The binder covers a patch of an HTH arsR-type domain-containing protein where polar helix faces meet a small hydrophobic nook, flanked by a cysteine-bearing loop and a tryptophan set between two lysines. It is an 89-residue minibinder that lays two helices across this surface.

Target sequence: MISKALSDPNRYQILMLLSKFERGELEELCCNSPEEGLCNCDIVSTLGVIQSRVSYHMKELVDAGLVKEETRGKWKFYSLNRETLREYIRQMNLDYNL

Starting binder: HRRRRIIEKMERVVARTERETQQFKEQEQDVRRMARRVKRKAEAGEDPEAVAELAEFTAETAELNAHSYQHLMAANARKLAELQEELAQ

Here is the predicted structure of the unmutated complex.
């Protein structure tokens, strides 16, 4: 589930890119809509990973509840699901006595 | 100082345009490979639902590729025009 989704280096890089975007640390984006998330075209361009692989990884992240997807016309926008991340961390703290 | 900074920005936009164009060519090759896979699986009589799912994924990928490329090229062209105007001032 969440652990499996986090285990792939490419999916982890996508999550880090989304985090960087939400902190306002990305420059020269062509689809800059912070309230809707990071556009699929900016993800492909920034990471240099082809769209089909990005789409596959995004499906895995969305299905695990780690990422939210918004479709606007022909565009897809992605953002972190911070509530899921917080709950995962809370559960890990309980499981490992942290 | 100002003029050189503007020219450097223009060079970055050109480089980005070239990279994104090459990436689009790679993405179109990827779509063609997926389309061939759909055809082969259908001809082999493989699970119709799995074949349909792959076909839909292929079509969605092609659409995202085309729209992303059109948008990126338009944005790059607008940025170059803005920089060219700044340079002329």
């Amino acid at each position: 589930m969440i652990s499996k989704a986090l285990s792939d280096p490419n999916r982890y890089q996508i999550l880090m890119l989304l985090s960087k975007f939400e902190r306002g640390e990305l420059e020269e984006l062509c689809c800059n809509s912070p309230e809707e998330g990071l556009c699929n075209c900016d993800i492909v361009s920034t990471l240099g990973v082809i769209q089909s692989r990005v789409s596959y990884h995004m499906k895995e992240l969305v299905d695990a509840g780690l990422v939210k997807e918004e479709t606007r016309g022909k565009w897809k926008f992605y953002s972190l699901n911070r509530e899921t991340l917080r709950e995962y961390i809370r559960q890990m703290n309980l499981d490992y006595n942290l | 100082h100002r003029r050189r900074r503007i020219i450097e920005k223009m060079e970055r936009v050109v480089a980005r345009t070239e990279r994104e164009t090459q990436q689009f060519k790679e993405q179109e090759q990827d779509v063609r490979r997926m389309a061939r896979r759909v055809k082969r699986k259908a001809e082999a009589g493989e699970d119709p639902e799995a074949v349909a799912e792959l076909a839909e994924f292929t079509a969605e990928t092609a659409e995202l590729n085309a729209h992303s490329y059109q948008h990126l090229m338009a944005a790059n062209a607008r940025k170059l025009a803005e920089l060219q105007e700044e340079l002329a001032q």

Every structure and verdict here reflects how a computational model sees the interface, and none comes from an experiment. Each candidate is compared with the template, meaning the best design so far.

What happens on swapping the binder's glutamine 27 to glycine and threonine 61 to asparagine?

Prediction: The pair is expected to help. In helix 1, Gly27 gives up a hydrogen bond to the backbone of target Gln51 and most contact with target Ile50. In helix 2, Asn61 stays against target Ser52 and trades contact with Gln51 for a hydrogen bond to Ser55. Binder Gln23 also reaches target Gly48 and Val49. Neither swap can be credited alone, and both enter the template.

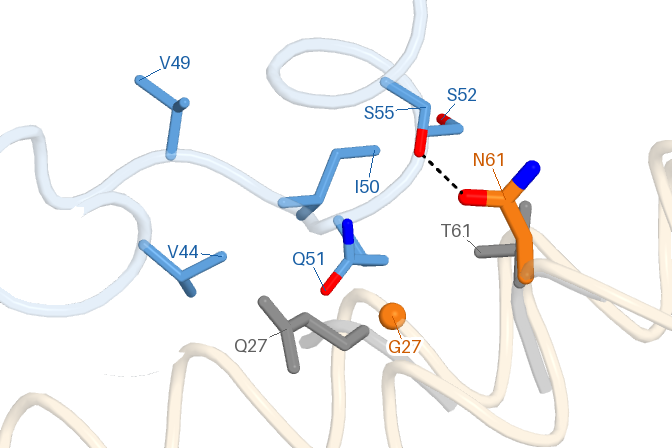
Threonine 61 to asparagine and glutamine 27 to glycine near target Ile50, Gln51 and Ser55, with old side chains gray, new ones orange and target residues blue. These views use one predicted model apiece and draw its polar contacts as dashes; the text counts only contacts that most of the models share.

How does the binder fare with phenylalanine 57 to asparagine and leucine 64 to proline?

Prediction: It ranks far worse. In the template, Phe57 rests on target Ser52, Ser55 and Tyr56, and Leu64 on target Gln51 and Lys76. The candidate cannot be placed reliably, so its contacts are unknown. Proline may disrupt helix 2, though losing the aromatic ring could also matter.

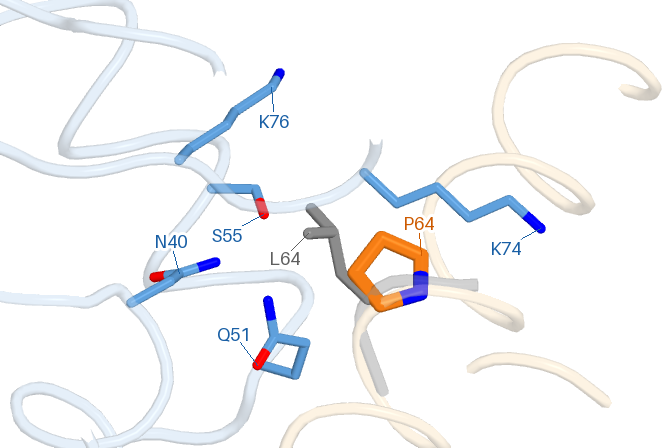
Leucine 64 to proline, with target Gln51, Lys74 and Lys76.

What about leucine 64 to phenylalanine alone?

Prediction: This swap is expected to hurt badly. The ring keeps leucine's contacts with target Gln51 and Lys76 and adds Lys74, while binder Gln23 stops leaning on target Val44. The contacts do not readily explain so large a drop, but a bulky, rigid ring may fit poorly here.

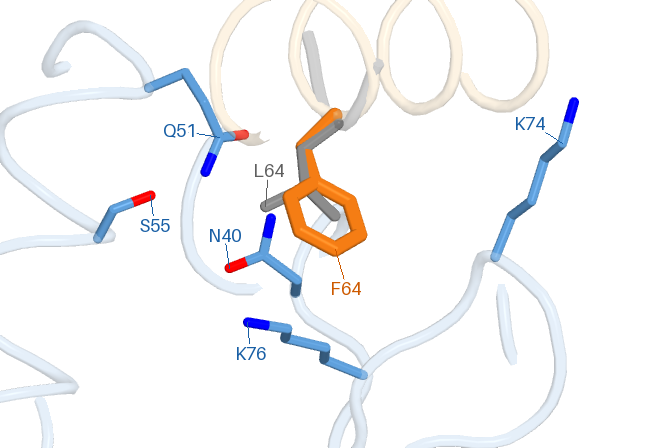
Leucine 64 to phenylalanine beside target Gln51, Lys74 and Lys76.

What follows from glutamine 23 to glycine with asparagine 61 to leucine?

Prediction: The candidate ranks far worse. Gln23 hydrogen-bonds to the target backbone at Val44 and Val49, whereas glycine only grazes Ile50. Leu61 touches target Gln51 and Ser52 but cannot keep the bond to Ser55. Both helices lose attachments, so the blame cannot be divided.

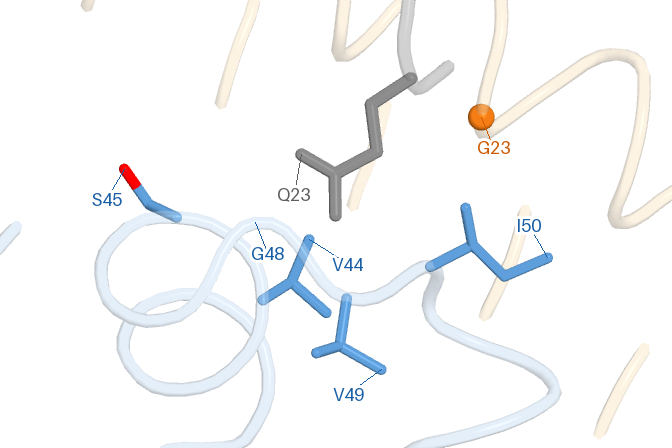
Glutamine 23 to glycine near target Val44, Val49 and Ile50.

Where do histidine 67 to aspartate and histidine 71 to glycine leave the design?

Prediction: Its rank is about the same, and the template stays. Asp67 retains target Lys74 but loses Trp75, and Gly71 scarcely reaches target Cys30 and Trp75, where the histidine rests. Neither of these helix 2 rings appears essential, although opposing effects could cancel.

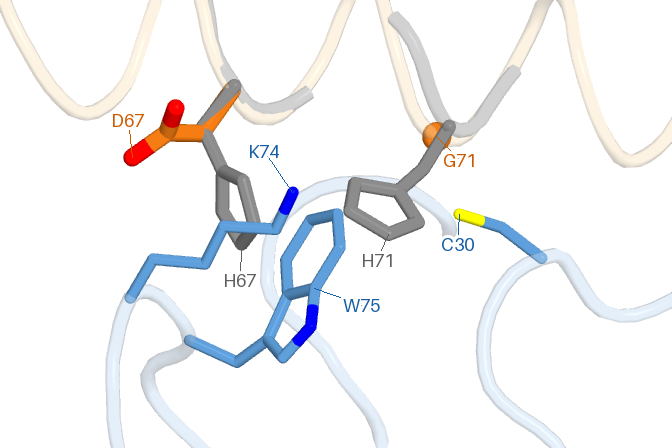
Histidine 67 to aspartate and histidine 71 to glycine, with target Cys30, Lys74 and Trp75.

How does leucine 64 to histidine combine with histidine 67 to tryptophan?

Prediction: Together they are expected to hurt. His64 still meets target Gln51 and Lys76, and Trp67 still meets target Lys74 and Trp75, but binder Glu60 loses its salt bridge to target Lys76. The new rings may crowd the lysines, though neither swap is tested alone.

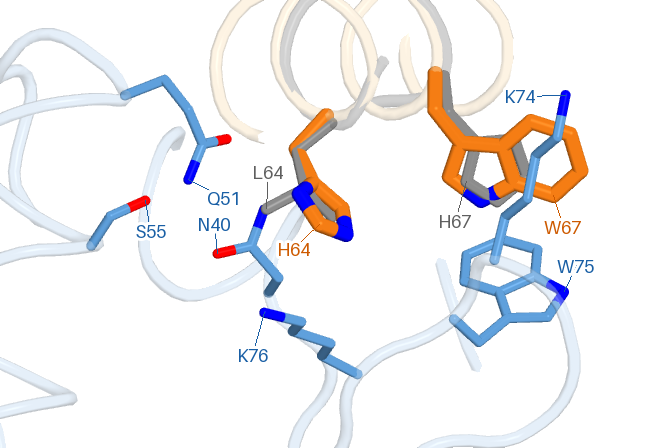
Leucine 64 to histidine and histidine 67 to tryptophan by target Lys74, Trp75 and Lys76.

What does histidine 67 to leucine do?

Prediction: It ranks better, and Leu67 joins the template. Like histidine, leucine lies against target Lys74 and Trp75, and binder Glu63 now forms a salt bridge with that lysine. A nonpolar side chain plausibly suits the tryptophan ring and the lysine's hydrocarbon stem, leaving the charged tip free to pair.

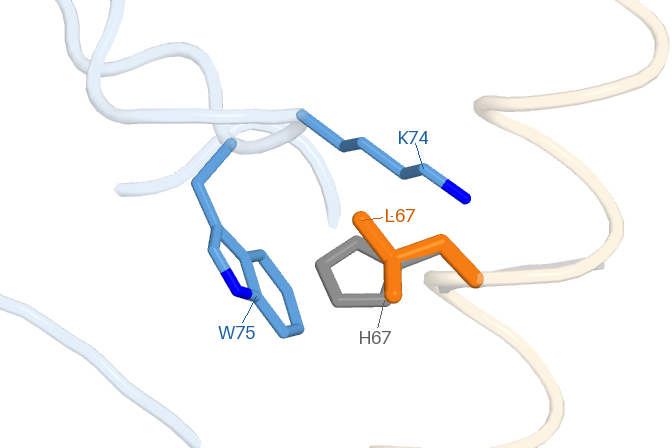
Histidine 67 to leucine against target Lys74 and Trp75.

What comes of aspartate 30 to tyrosine plus asparagine 61 to glutamine?

Prediction: The result ranks far worse. On helix 1, Tyr30 touches target Ile50 and Ser52 but lacks aspartate's hydrogen bond to the serine. Gln61 keeps the bond to target Ser55, yet it and binder Met34 and Phe57 all lose contact with target Ser52. The larger side chains may push this region apart.

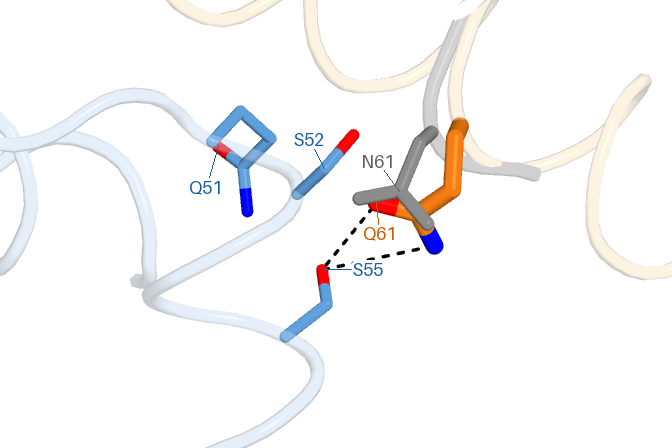
Asparagine 61 to glutamine, with target Gln51, Ser52 and Ser55.

How does glutamine 23 to leucine compare with the template?

Prediction: The swap is expected to help, and it is carried forward. Glutamine's hydrogen bonds to the target backbone disappear, but leucine nestles among target Val44, Gly48, Val49 and Ile50. Filling this nook with a nonpolar side chain is probably worth more than bonds that glutamine could also make with water.

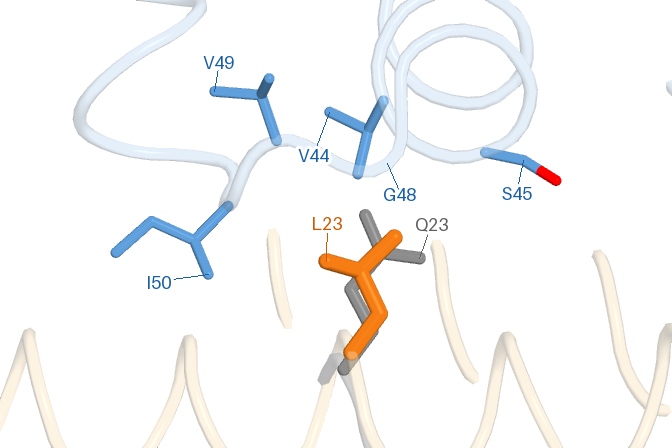
Glutamine 23 to leucine among target Val44, Gly48, Val49 and Ile50.

And leucine 23 to aspartate?

Prediction: This candidate ranks far worse. Of leucine's partners on the target, aspartate keeps only Ile50, and neighboring binder Phe24 loses target Val44. A short, charged side chain is costly to strip of water, which likely makes it a poor match for the nook.

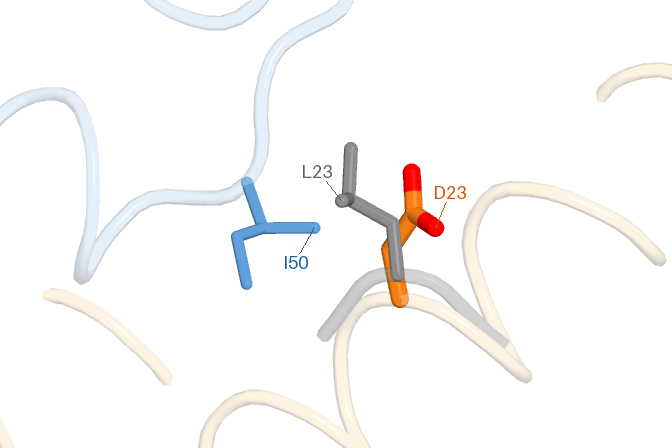
Leucine 23 to aspartate near target Ile50, with the old binder laid onto the new pose.

What is the effect of leucine 23 to phenylalanine with phenylalanine 57 to tryptophan?

Prediction: These swaps are expected to hurt considerably. Phe23 contacts only Gly48 in the target's nook. Trp57 holds target Ser55 and Tyr56 but loses Ser52, as does binder Met34. Either enlargement could spoil the fit, and this candidate cannot separate them.

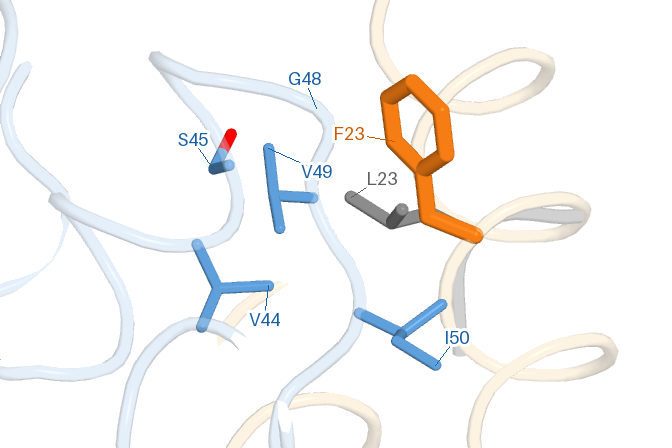
Leucine 23 to phenylalanine, with target Val44, Gly48 and Ile50.

How does the interface respond to leucine 64 to glutamine?

Prediction: Little changes in rank, so Leu64 stays. Glutamine preserves the contacts with target Gln51 and Lys76 and adds hydrogen bonds to target Asn40 and the backbone of Lys74. Those bonds may just repay the cost of burying an amide, suggesting that shape matters more here than polarity.

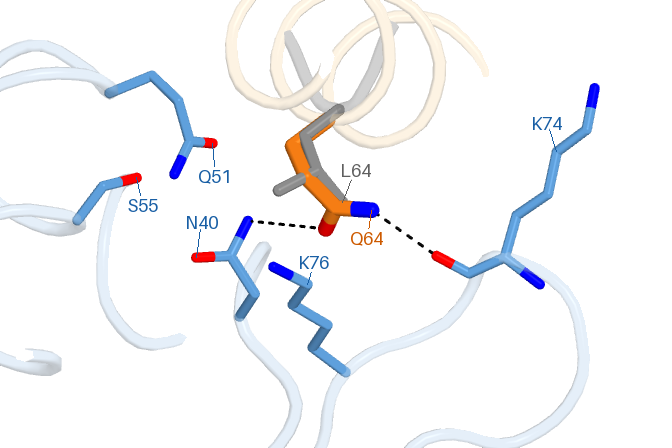
Leucine 64 to glutamine beside target Asn40, Gln51, Lys74 and Lys76.

What about aspartate 30 to proline and asparagine 61 to serine?

Prediction: The pair ranks far worse. Both new residues only brush the target, and the hydrogen bonds to its Ser52 and Ser55 vanish. Binder Met34 and Phe57 also come off target Ser52. Proline may distort helix 1, and serine may be too short to replace asparagine.

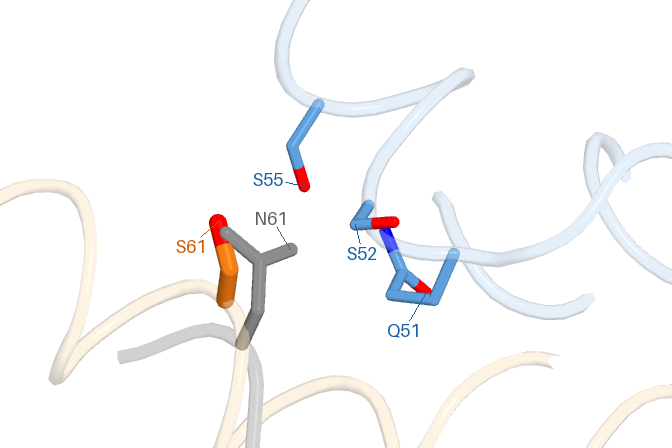
Asparagine 61 to serine near target Gln51, Ser52 and Ser55.

What happens with arginine 12 to asparagine?

Prediction: The candidate comes out roughly level, and the template is kept. Arg12, early in helix 1, only skims target Glu28, and asparagine makes no lasting contact. There seems to be little to lose at this edge.

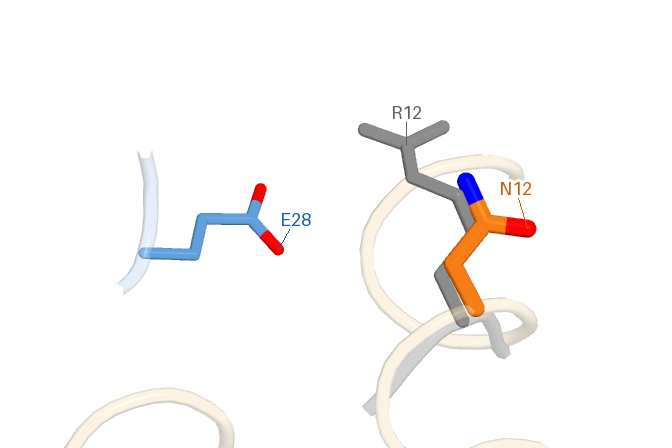
Arginine 12 to asparagine, with target Glu28.

How does arginine 16 to alanine fare?

Prediction: No real difference is expected, and Arg16 remains. Alanine removes a salt bridge to target Glu28 and finds no steady partner of its own. The bridge probably contributes little, as is common where water competes for the charges.

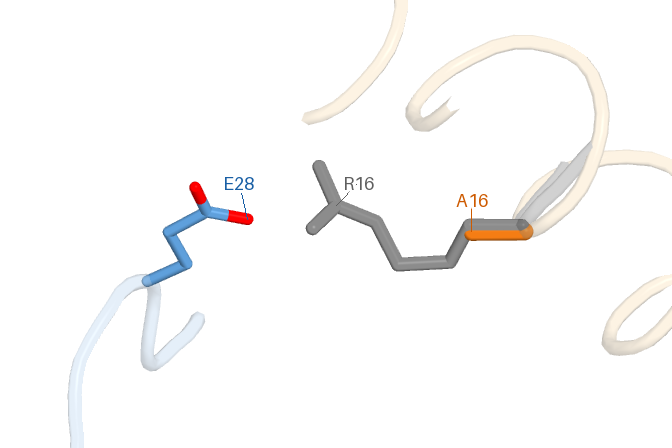
Arginine 16 to alanine, with target Glu28.

Where do leucine 23 to glutamine and leucine 64 to alanine lead?

Prediction: They are expected to hurt a great deal. Gln23 regains its bonds to the target backbone but loses Ile50. Ala64 keeps target Gln51 and loses Lys76, whose salt bridge with binder Glu60 also breaks. Glutamine already ranks below leucine at position 23, and the larger drop here suggests that alanine adds a cost.

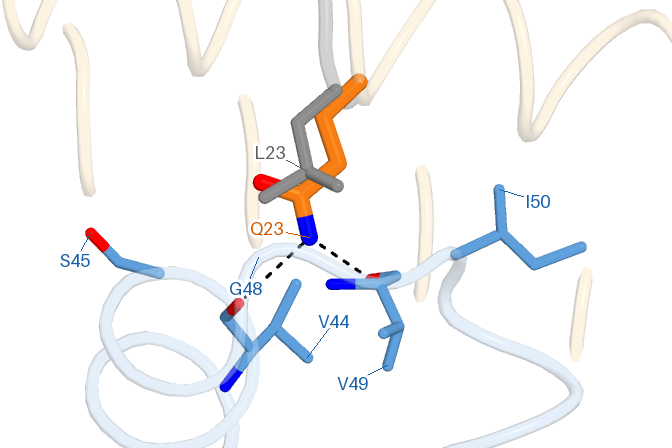
Leucine 23 to glutamine among target Val44, Gly48, Val49 and Ile50.

What results from arginine 16 to asparagine with asparagine 65 to threonine?

Prediction: The ranking holds about steady, and neither swap is kept. Asn16 loses the bridge to target Glu28, and Thr65 on helix 2 has only a glancing contact with target Gln51, where asparagine sits closer. Binder Lys79 now pairs with target Glu28 and binder Arg19 bonds to target Ser45, perhaps compensating.

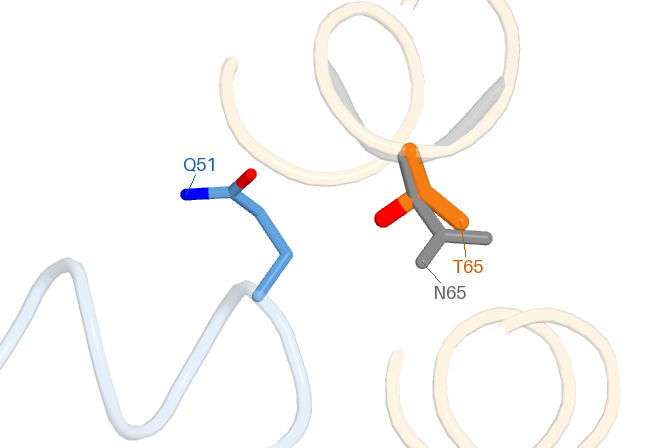
Asparagine 65 to threonine beside target Gln51.

What does alanine 75 to leucine do?

Prediction: It is expected neither to help nor to hurt, so Ala75 stays. Far along helix 2, leucine settles against target Cys30, which alanine hardly reaches. Binder Leu72 meanwhile loses target Cys41, so contact may be redistributed more than gained.

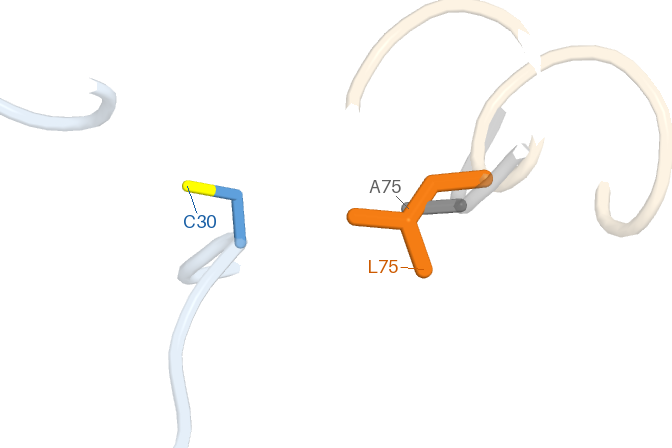
Alanine 75 to leucine next to target Cys30.

How does leucine 23 to phenylalanine rank on its own?

Prediction: It ranks far worse. The ring again touches only target Gly48, giving up leucine's contacts with Val44, Val49 and Ile50. This swap is thus enough for a large drop without any change at binder position 57. Hydrophobicity apparently pays only when the side chain fits the nook.

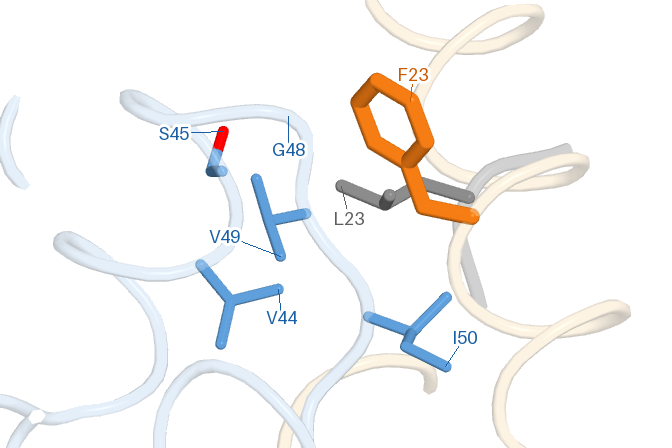
Leucine 23 to phenylalanine beside target Val44, Gly48, Val49 and Ile50.

The best design overall carries glutamine 23 to leucine, glutamine 27 to glycine, threonine 61 to asparagine and histidine 67 to leucine. It ranks far better than the start, and its interface is predicted with confidence.

Final binder: HRRRRIIEKMERVVARTERETQLFKEGEQDVRRMARRVKRKAEAGEDPEAVAELAEFTAENAELNALSYQHLMAANARKLAELQEELAQ

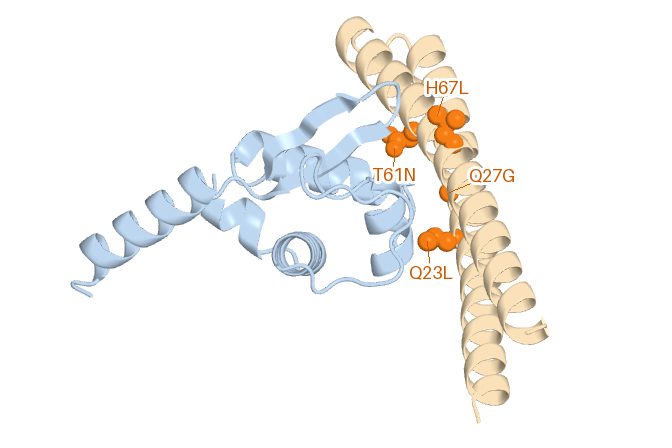
The whole final complex, with the target pale blue, the binder pale orange and side chains that differ from the start as orange spheres.

Against this target, the predictions favor medium-sized nonpolar side chains at two binder positions: Leu23 in the target's nook of Val44, Gly48, Val49 and Ile50, and Leu67 against target Lys74 and Trp75. Binder position 64, between target Gln51 and Lys76, suits a flexible side chain of similar size, either leucine or glutamine. Around target Ser52 and Ser55, the favored binder has hydrogen bonds from Asp30 and Asn61, with Phe57 alongside and glycine at 27, although the evidence for these comes only from paired swaps.

The predictions argue against aspartate or phenylalanine at binder position 23 and phenylalanine at 64. Paired swaps also caution against proline within the helices and against enlarging or trimming the residues facing target Ser52 and Ser55. Binder positions 12, 16, 65, 71 and 75 appear tolerant of the swaps tried, so a close fit at the main contacts is expected to matter more than an extra contact at the edges.